# Reading a nanobody interface with a PepSY domain-containing protein

The target is a PepSY domain-containing protein, and the sequence here may be just one domain of it.

Target sequence: MKTLTTLLAALTMVMATCVTQARGIDPQEVLRLSDAGTLQTSERLDAKALSKHPGASIIGTQLKNIYGRYVYNVELRDAQDIEWVLELDAATGQVYRNHQDN

The site spans helical residues from P27 to D35 and from S42 to D46, strand residues T61 to L63 and Y72, and nearby loops. The binder is a nanobody with three variable loops, CDR1 to CDR3, on a supporting framework.

Starting design: QVQLQESGGGLVQAGGSLRLSCAASGRTFSIAAMGWFRQAPGKEREFVAAINTNDGSTNYADSVKGRFTISRDNAKNTVYLQMNSLKPEDTAVYYCAALSITGGGSFSTYWGQGTQVTVSS

The two are predicted to dock like this:
């Protein structure tokens, strides 16, 4: 039993312990899903995020596992020094969130 | 970038053993997992084994559990695949792979060139 896999696989009734595991990723699973083509590359996800704010640059990224779904967070800063937070589905590239942070 | 170099492939009789090595070089600080995949002629590449470089946890494909062991030398950024009780159906090109995660979330996969393992009956 491996902590990352077991905690992520306990998706049905995740109560107090889900907080620490919801932020963690299972790198072996990411490696397998990337090989299978199930996850998009960071390059494609970055390009999708940047397409929403032309002229912006990426100032931070984070891959998260939220109850068995991989979400790719991107922080952008545009030419007007406005910061944007995007959340993308790491498998499909669908944008879940796109809002100003400052 | 990360480069991966495999070694240890070859020809072995069924029931025998072989040990594969994969050395990582370059920007290895960000490697979060390493693993082995294999591809037999006419088949899709399949997962064999992987190891988490931080906590050392492992997982295996069902077809190799109990026969193969993945391990890592943390000081050398090298992973090993000990293959025991080899069967002809283990014949394949074995690829080392690494997952790099940088900046908290940017991730990339790197692949070795592959090493041939042939198990004769």
């Amino acid at each position: 039993m491996k902590t990352l896999t077991t905690l992520l696989a306990a998706l049905t009734m995740v109560m107090a312990t889900c907080v620490t595991q919801a932020r963690g990723i299972d790198p072996q699973e990411v490696l397998r899903l990337s090989d299978a083509g199930t996850l998009q590359t960071s390059e494609r996800l970055d390009a999708k995020a940047l397409s929403k704010h032309p002229g912006a640059s990426i100032i931070g990224t984070q891959l998260k596992n939220i109850y068995g779904r991989y979400v790719y967070n991107v922080e952008l800063r545009d030419a007007q020094d406005i910061e944007w937070v995007l959340e993308l589905d790491a498998a499909t590239g669908q944008v879940y969130r796109n809002h100003q942070d400052n | 970038q990360v480069q991966l170099q495999e070694s240890g492939g070859g020809l072995v009789q069924a029931g025998g053993s072989l040990r594969l090595s994969c050395a990582a070089s370059g920007r290895t600080f960000s490697i979060a997992a390493m693993g082995w995949f294999r591809q037999a002629p006419g088949k899709e590449r399949e997962f064999v084994a992987a190891i988490n470089t931080n906590d050392g946890s492992t997982n295996y494909a069902d077809s190799v559990k109990g026969r193969f062991t993945i391990s890592r030398d943390n000081a050398k950024n090298t992973v090993y695949l000990q293959m025991n009780s080899l069967k002809p159906e283990d014949t394949a090109v074995y690829y080392c792979a690494a997952l790099s995660i940088t900046g908290g979330g940017s991730f990339s996969t790197y692949w070795g060139q592959g090493t041939q393992v042939t198990v004769s009956s």

Numbering is sequential along each chain and follows no antibody scheme. Every structure and binding verdict here comes from computation, not experiment. Each variant is made from, and compared with, the best design so far.

## S106F and F107H

Problem: Label this pair of CDR3 replacements as a predicted gain, loss or neutral change in binding.

Solution: A large predicted loss. Originally, the backbone of binder S106 hydrogen-bonds to target T61, while binder F107 bonds through its backbone to target S42 and rests against S42, L45, L63 and Y72. The variant cannot be placed reliably. A polar histidine may suit that largely hydrophobic pocket poorly, though either replacement could be responsible.

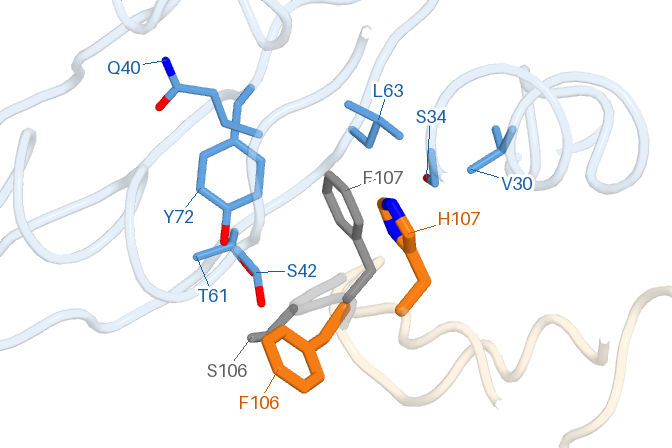
F107H and S106F near target S42, T61, L63 and Y72, with old side chains gray, new ones orange and target residues blue. Throughout, dashed lines are the polar contacts of just the one model drawn; the description keeps to bonds found in a majority of the models.

## A50F

Problem: Would the A50F variant be expected to outcompete the starting design?

Solution: No, it would plausibly lose. Alanine 50, in CDR2, sits against target Q28, and with phenylalanine no dependable binding mode emerges. There is probably too little room for a ring.

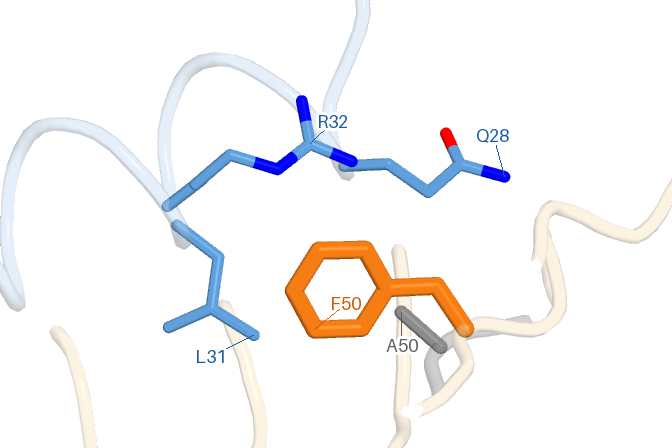
A50F beside target Q28, L31 and R32.

## L99V

Problem: True or false: L99V is predicted to favor binding.

Solution: False; it is predicted to disfavor binding strongly. This CDR3 leucine covers target P27, V30 and L31, and the valine variant has no convincing placement. Valine is also hydrophobic but is shorter and branches earlier, suggesting that shape matters here.

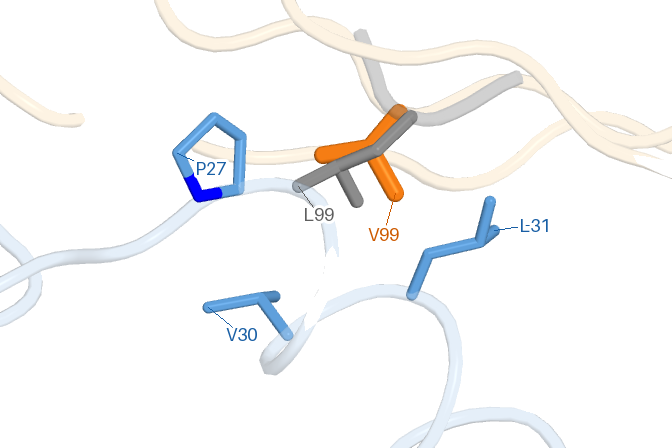
L99V facing target P27, V30 and L31.

## A97I and F107S

Problem: Do these CDR3 replacements bring about stronger predicted binding?

Solution: No, predicted binding weakens sharply. Binder A97 originally meets target L31, and the variant's position is uncertain. Isoleucine may crowd that contact, while serine may leave the F107 pocket empty.

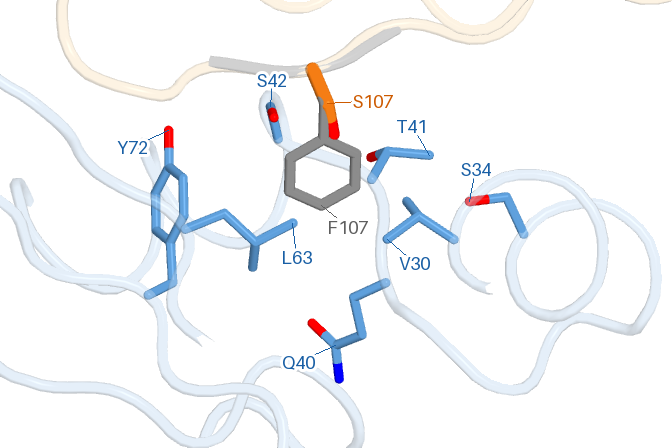
F107S, overlaid on the earlier pose, near target S42, L63 and Y72.

## A32G, T58A and L99W

Problem: Is this variant worth pursuing for binding?

Solution: No, it is predicted to bind far worse. Beforehand, A32 in CDR1 touches target P27, and T58 in CDR2 only grazes target Q28. The new complex is unresolved. Both residues lose atoms, while tryptophan may overfill the space at binder position 99, so the blame cannot be assigned.

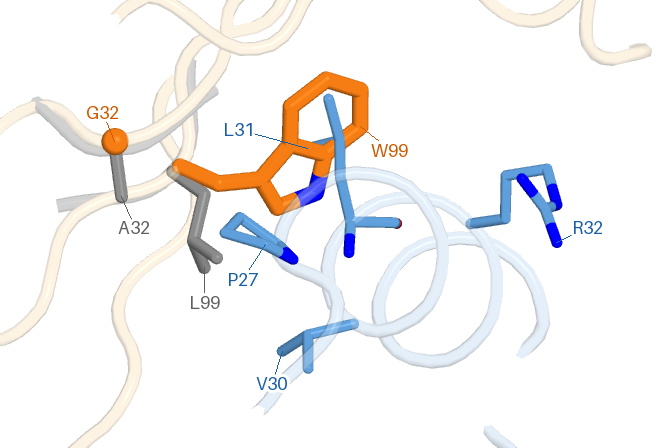
L99W and A32G, overlaid on the earlier pose, near target P27, V30 and L31.

## N52D, G103L and F107V

Problem: Is this combination a predicted gain, a loss or neutral?

Solution: A large predicted loss, with no trustworthy pose. N52 in CDR2 originally lies against target Q28, and G103 in CDR3 skims target T61. The variant adds a charge, restricts a flexible loop and removes the ring at 107, any of which could hurt.

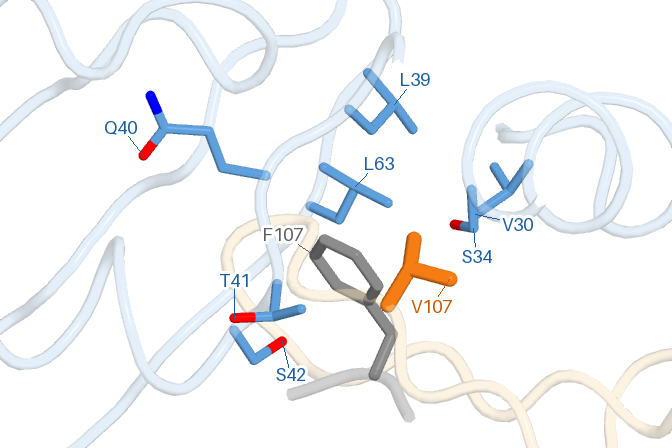
F107V, overlaid on the earlier pose, near target V30, S42 and L63.

## I101M and S106H

Problem: Would this CDR3 variant be expected to outcompete the starting design?

Solution: Yes, plausibly it would. Methionine keeps isoleucine's contact with target I25. Histidine retains the backbone bond to target T61, leans on S42 and adds a hydrogen bond to D46, an acidic partner well suited to its ring nitrogens.

Elsewhere, binder A33 reaches target L31, and binder N52 and N59 bond to target Q28 and E29 respectively, while binder S57 loses its bonds to Q28. The D46 bond is an appealing explanation, but neither replacement is tested alone. Both carry forward.

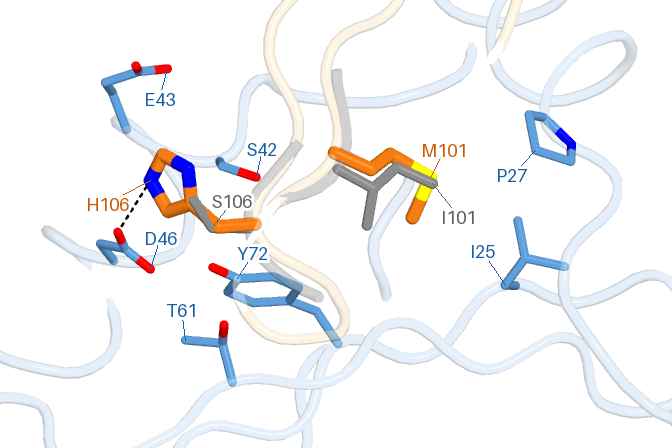
S106H and I101M near target I25, S42, D46 and T61.

## G105L

Problem: True or false: G105L is predicted to favor binding over the best design so far.

Solution: False; predicted binding falls steeply. This CDR3 glycine brushes target S42, T61 to L63 and Y72, and the leucine variant finds no reliable fit. Light contact need not mean spare room: the loop may need glycine's smallness or flexibility.

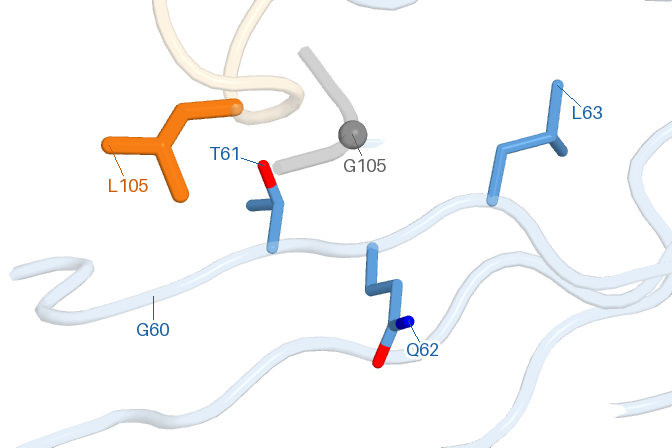
G105L beside target T61, Q62 and L63.

## F107H

Problem: Does F107H alone bring about stronger predicted binding?

Solution: No, predicted binding weakens. Histidine keeps the contact with target L63 and the backbone bond to S42, and adds hydrogen bonds to S42 and the Q40 backbone. However, it loses target Y72, and binder S108 loses its bond to target E43. The new bonds apparently cannot make up for a smaller, less hydrophobic ring.

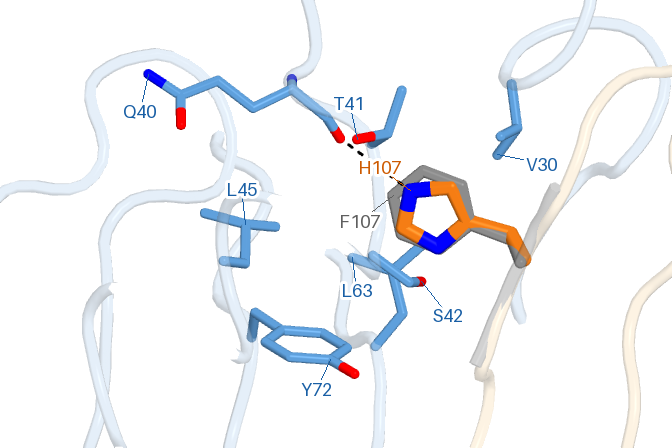
F107H among target Q40, S42, L63 and Y72.

## S57Q, L99Y and H106R

Problem: Is this variant worth pursuing for binding?

Solution: No, it is predicted to bind far worse and cannot be positioned with confidence. Binder S57 in CDR2 has little contact to lose, but the other replacements disturb L99's hydrophobic fit and H106's bond to target D46. Arginine could in principle pair with that aspartate, and this combination cannot show whether it would.

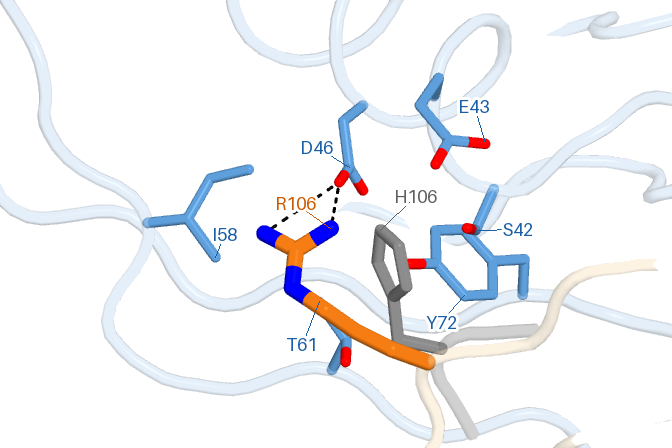
H106R near target S42, E43, D46 and T61.

## S57T

Problem: Label S57T as a predicted gain, loss or neutral change.

Solution: A predicted gain, and T57 carries forward. Serine and threonine both only graze target Q28, and binder S108 loses its bond to target E43. The contacts do not explain the improvement.

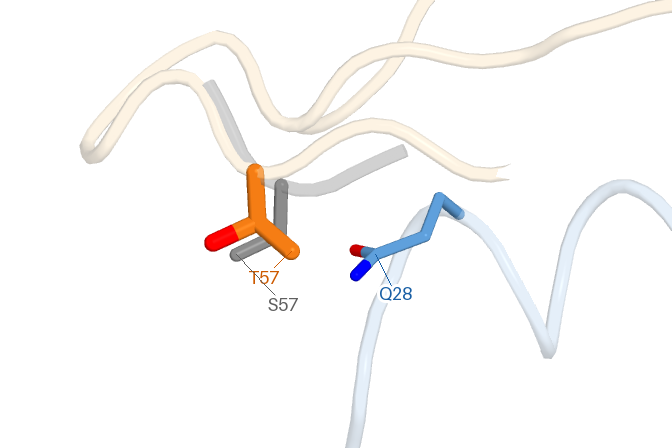
S57T near target Q28.

## G104Q

Problem: Would the G104Q variant be expected to outcompete the best design so far?

Solution: No, it would plausibly lose. The backbone of this CDR3 glycine bonds to target Q62 and to the L63 backbone. Glutamine bonds only to the Q62 backbone, although framework R45 gains contact with target D35. Glycine probably lets the loop align better with the target strand.

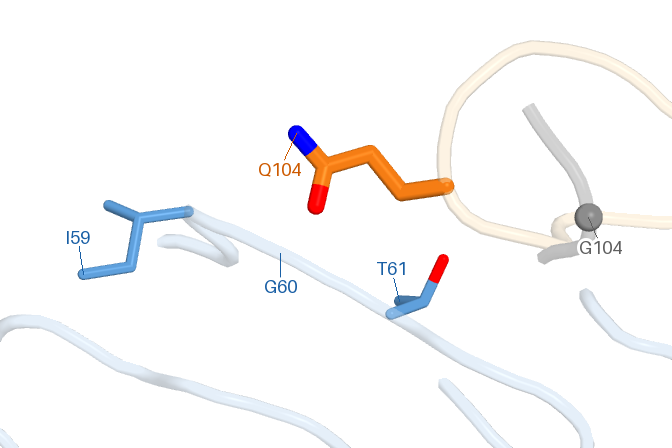
G104Q near target I59, G60 and T61, with the old binder overlaid on the new pose.

## L99M and F107N

Problem: True or false: this pair is predicted to favor binding.

Solution: False; a large drop in binding is predicted, and no credible pose remains. Binder F107 had been touching target V30, S42, L63 and Y72, a surface that small, polar asparagine probably covers poorly. Methionine may also fail to reproduce leucine's shape at 99.

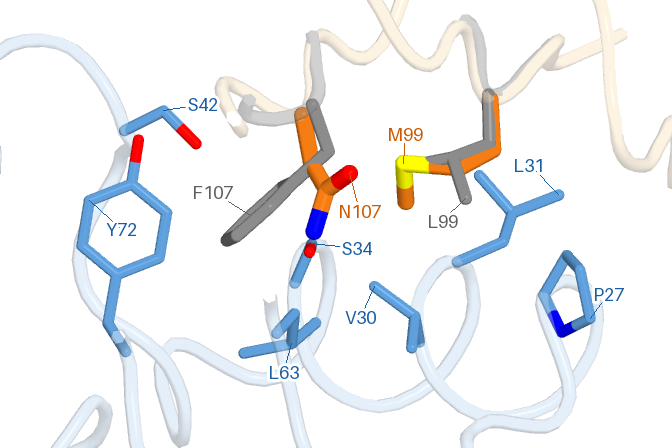
F107N and L99M, overlaid on the earlier pose, near target V30, L31, L63 and Y72.

## I51P, A97G and F107Y

Problem: Do these replacements bring about stronger predicted binding?

Solution: Yes, stronger binding is predicted. Tyrosine keeps the contacts with target V30, L63 and Y72 and the backbone bond to S42, adding contact with T41 and a hydrogen bond to the Q40 backbone. It seems to offer a polar group without sacrificing the large ring.

In CDR2, position 51 goes from grazing target Q28 to bonding with it through the backbone. Binder M34 also gains a backbone bond to Q28, while binder N52 loses its bond there. G97 nearly lets go of target L31, which framework W111 now reaches. All three replacements carry forward, with no way to divide the credit.

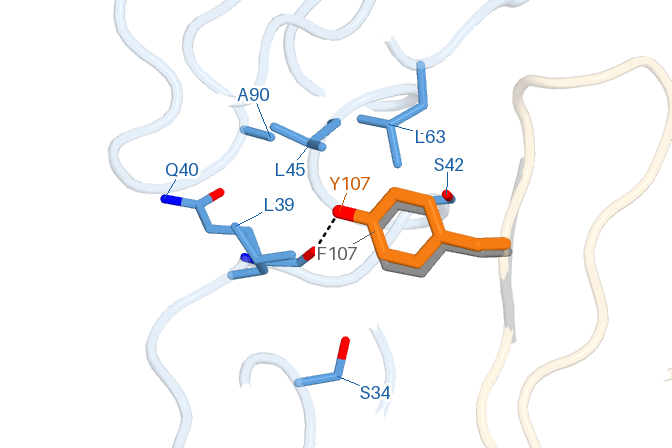
F107Y among target L39, Q40, S42 and L63.

## Y107L and T109L

Problem: Is this CDR3 variant worth pursuing for binding?

Solution: No, it is predicted to bind far worse, with no dependable placement. Leucine at 107 has neither tyrosine's ring nor a group for bonding to target Q40. Binder T109 only skims target L31 and S34, but leucine there may cause crowding.

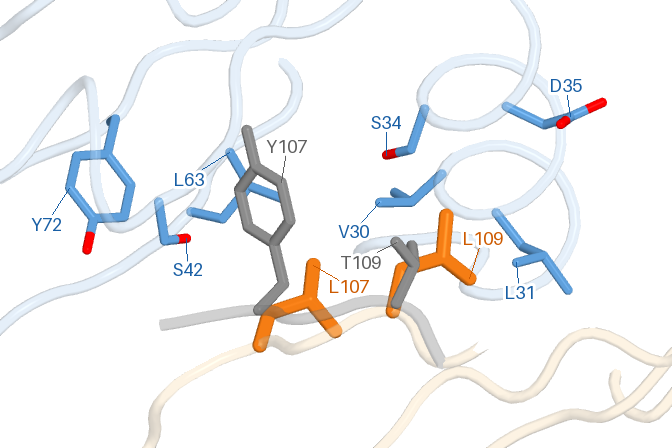
Y107L and T109L, overlaid on the earlier pose, near target L31, S34, L63 and Y72.

## A33Y and M101I

Problem: Is this pair a predicted gain, a loss or neutral?

Solution: A large predicted loss. In CDR1, Y33 adds target L31 to alanine's contacts with P27 and Q28, while I101 only brushes target R23 and I25.

The pose shifts. Framework F37 and F47 reach target Q28, and binder G104 bonds to target T61, but binder A32, M34 and F37 lose target P27, Q28 and D35 respectively. Since earlier designs accommodate I101, tyrosine's bulk is the likelier cause, though this is not isolated.

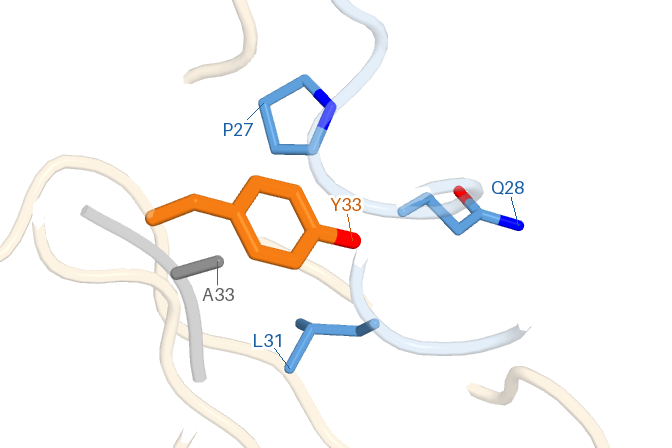
A33Y against target P27, Q28 and L31.

## What this target wants

The best design overall carries I51P, S57T, A97G, I101M, S106H and F107Y. It is predicted to bind far better than the start, with a confidently modelled interface.

Final design: QVQLQESGGGLVQAGGSLRLSCAASGRTFSIAAMGWFRQAPGKEREFVAAPNTNDGTTNYADSVKGRFTISRDNAKNTVYLQMNSLKPEDTAVYYCGALSMTGGGHYSTYWGQGTQVTVSS

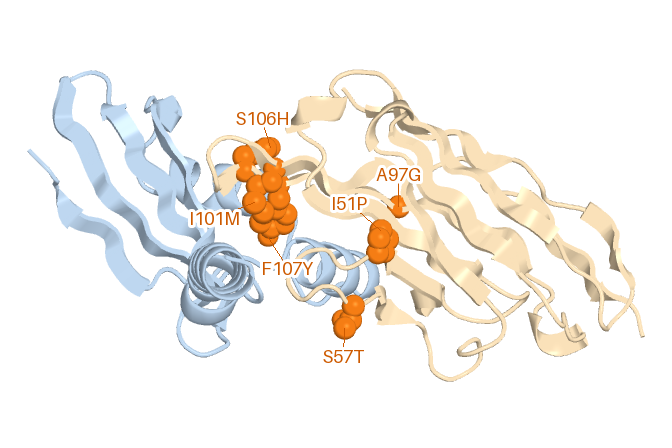
The whole final complex, with the target pale blue, the binder pale orange and side chains that differ from the start as orange spheres.

The predictions favor two hydrophobic anchors in CDR3: leucine at 99 against target P27, V30 and L31, and tyrosine or phenylalanine at 107 against target L63 and Y72. Around them, the favored design puts histidine at 106 by target D46, methionine at 101 by target I25, and flexible glycines at 104 and 105 along the target strand.

Near target P27, Q28 and L31, the predictions favor small binder residues at 32, 33, 50 and 97, alongside P51 and T57. The untested framework residues F37, F47 and W111 cover the target helix from L31 to D35, and binder R45 forms a salt bridge with D35.

The predictions argue against reshaping L99, shrinking the ring at 107, replacing G104 or G105, or adding bulk beside target Q28. Several of these preferences rest on combined replacements and remain tentative.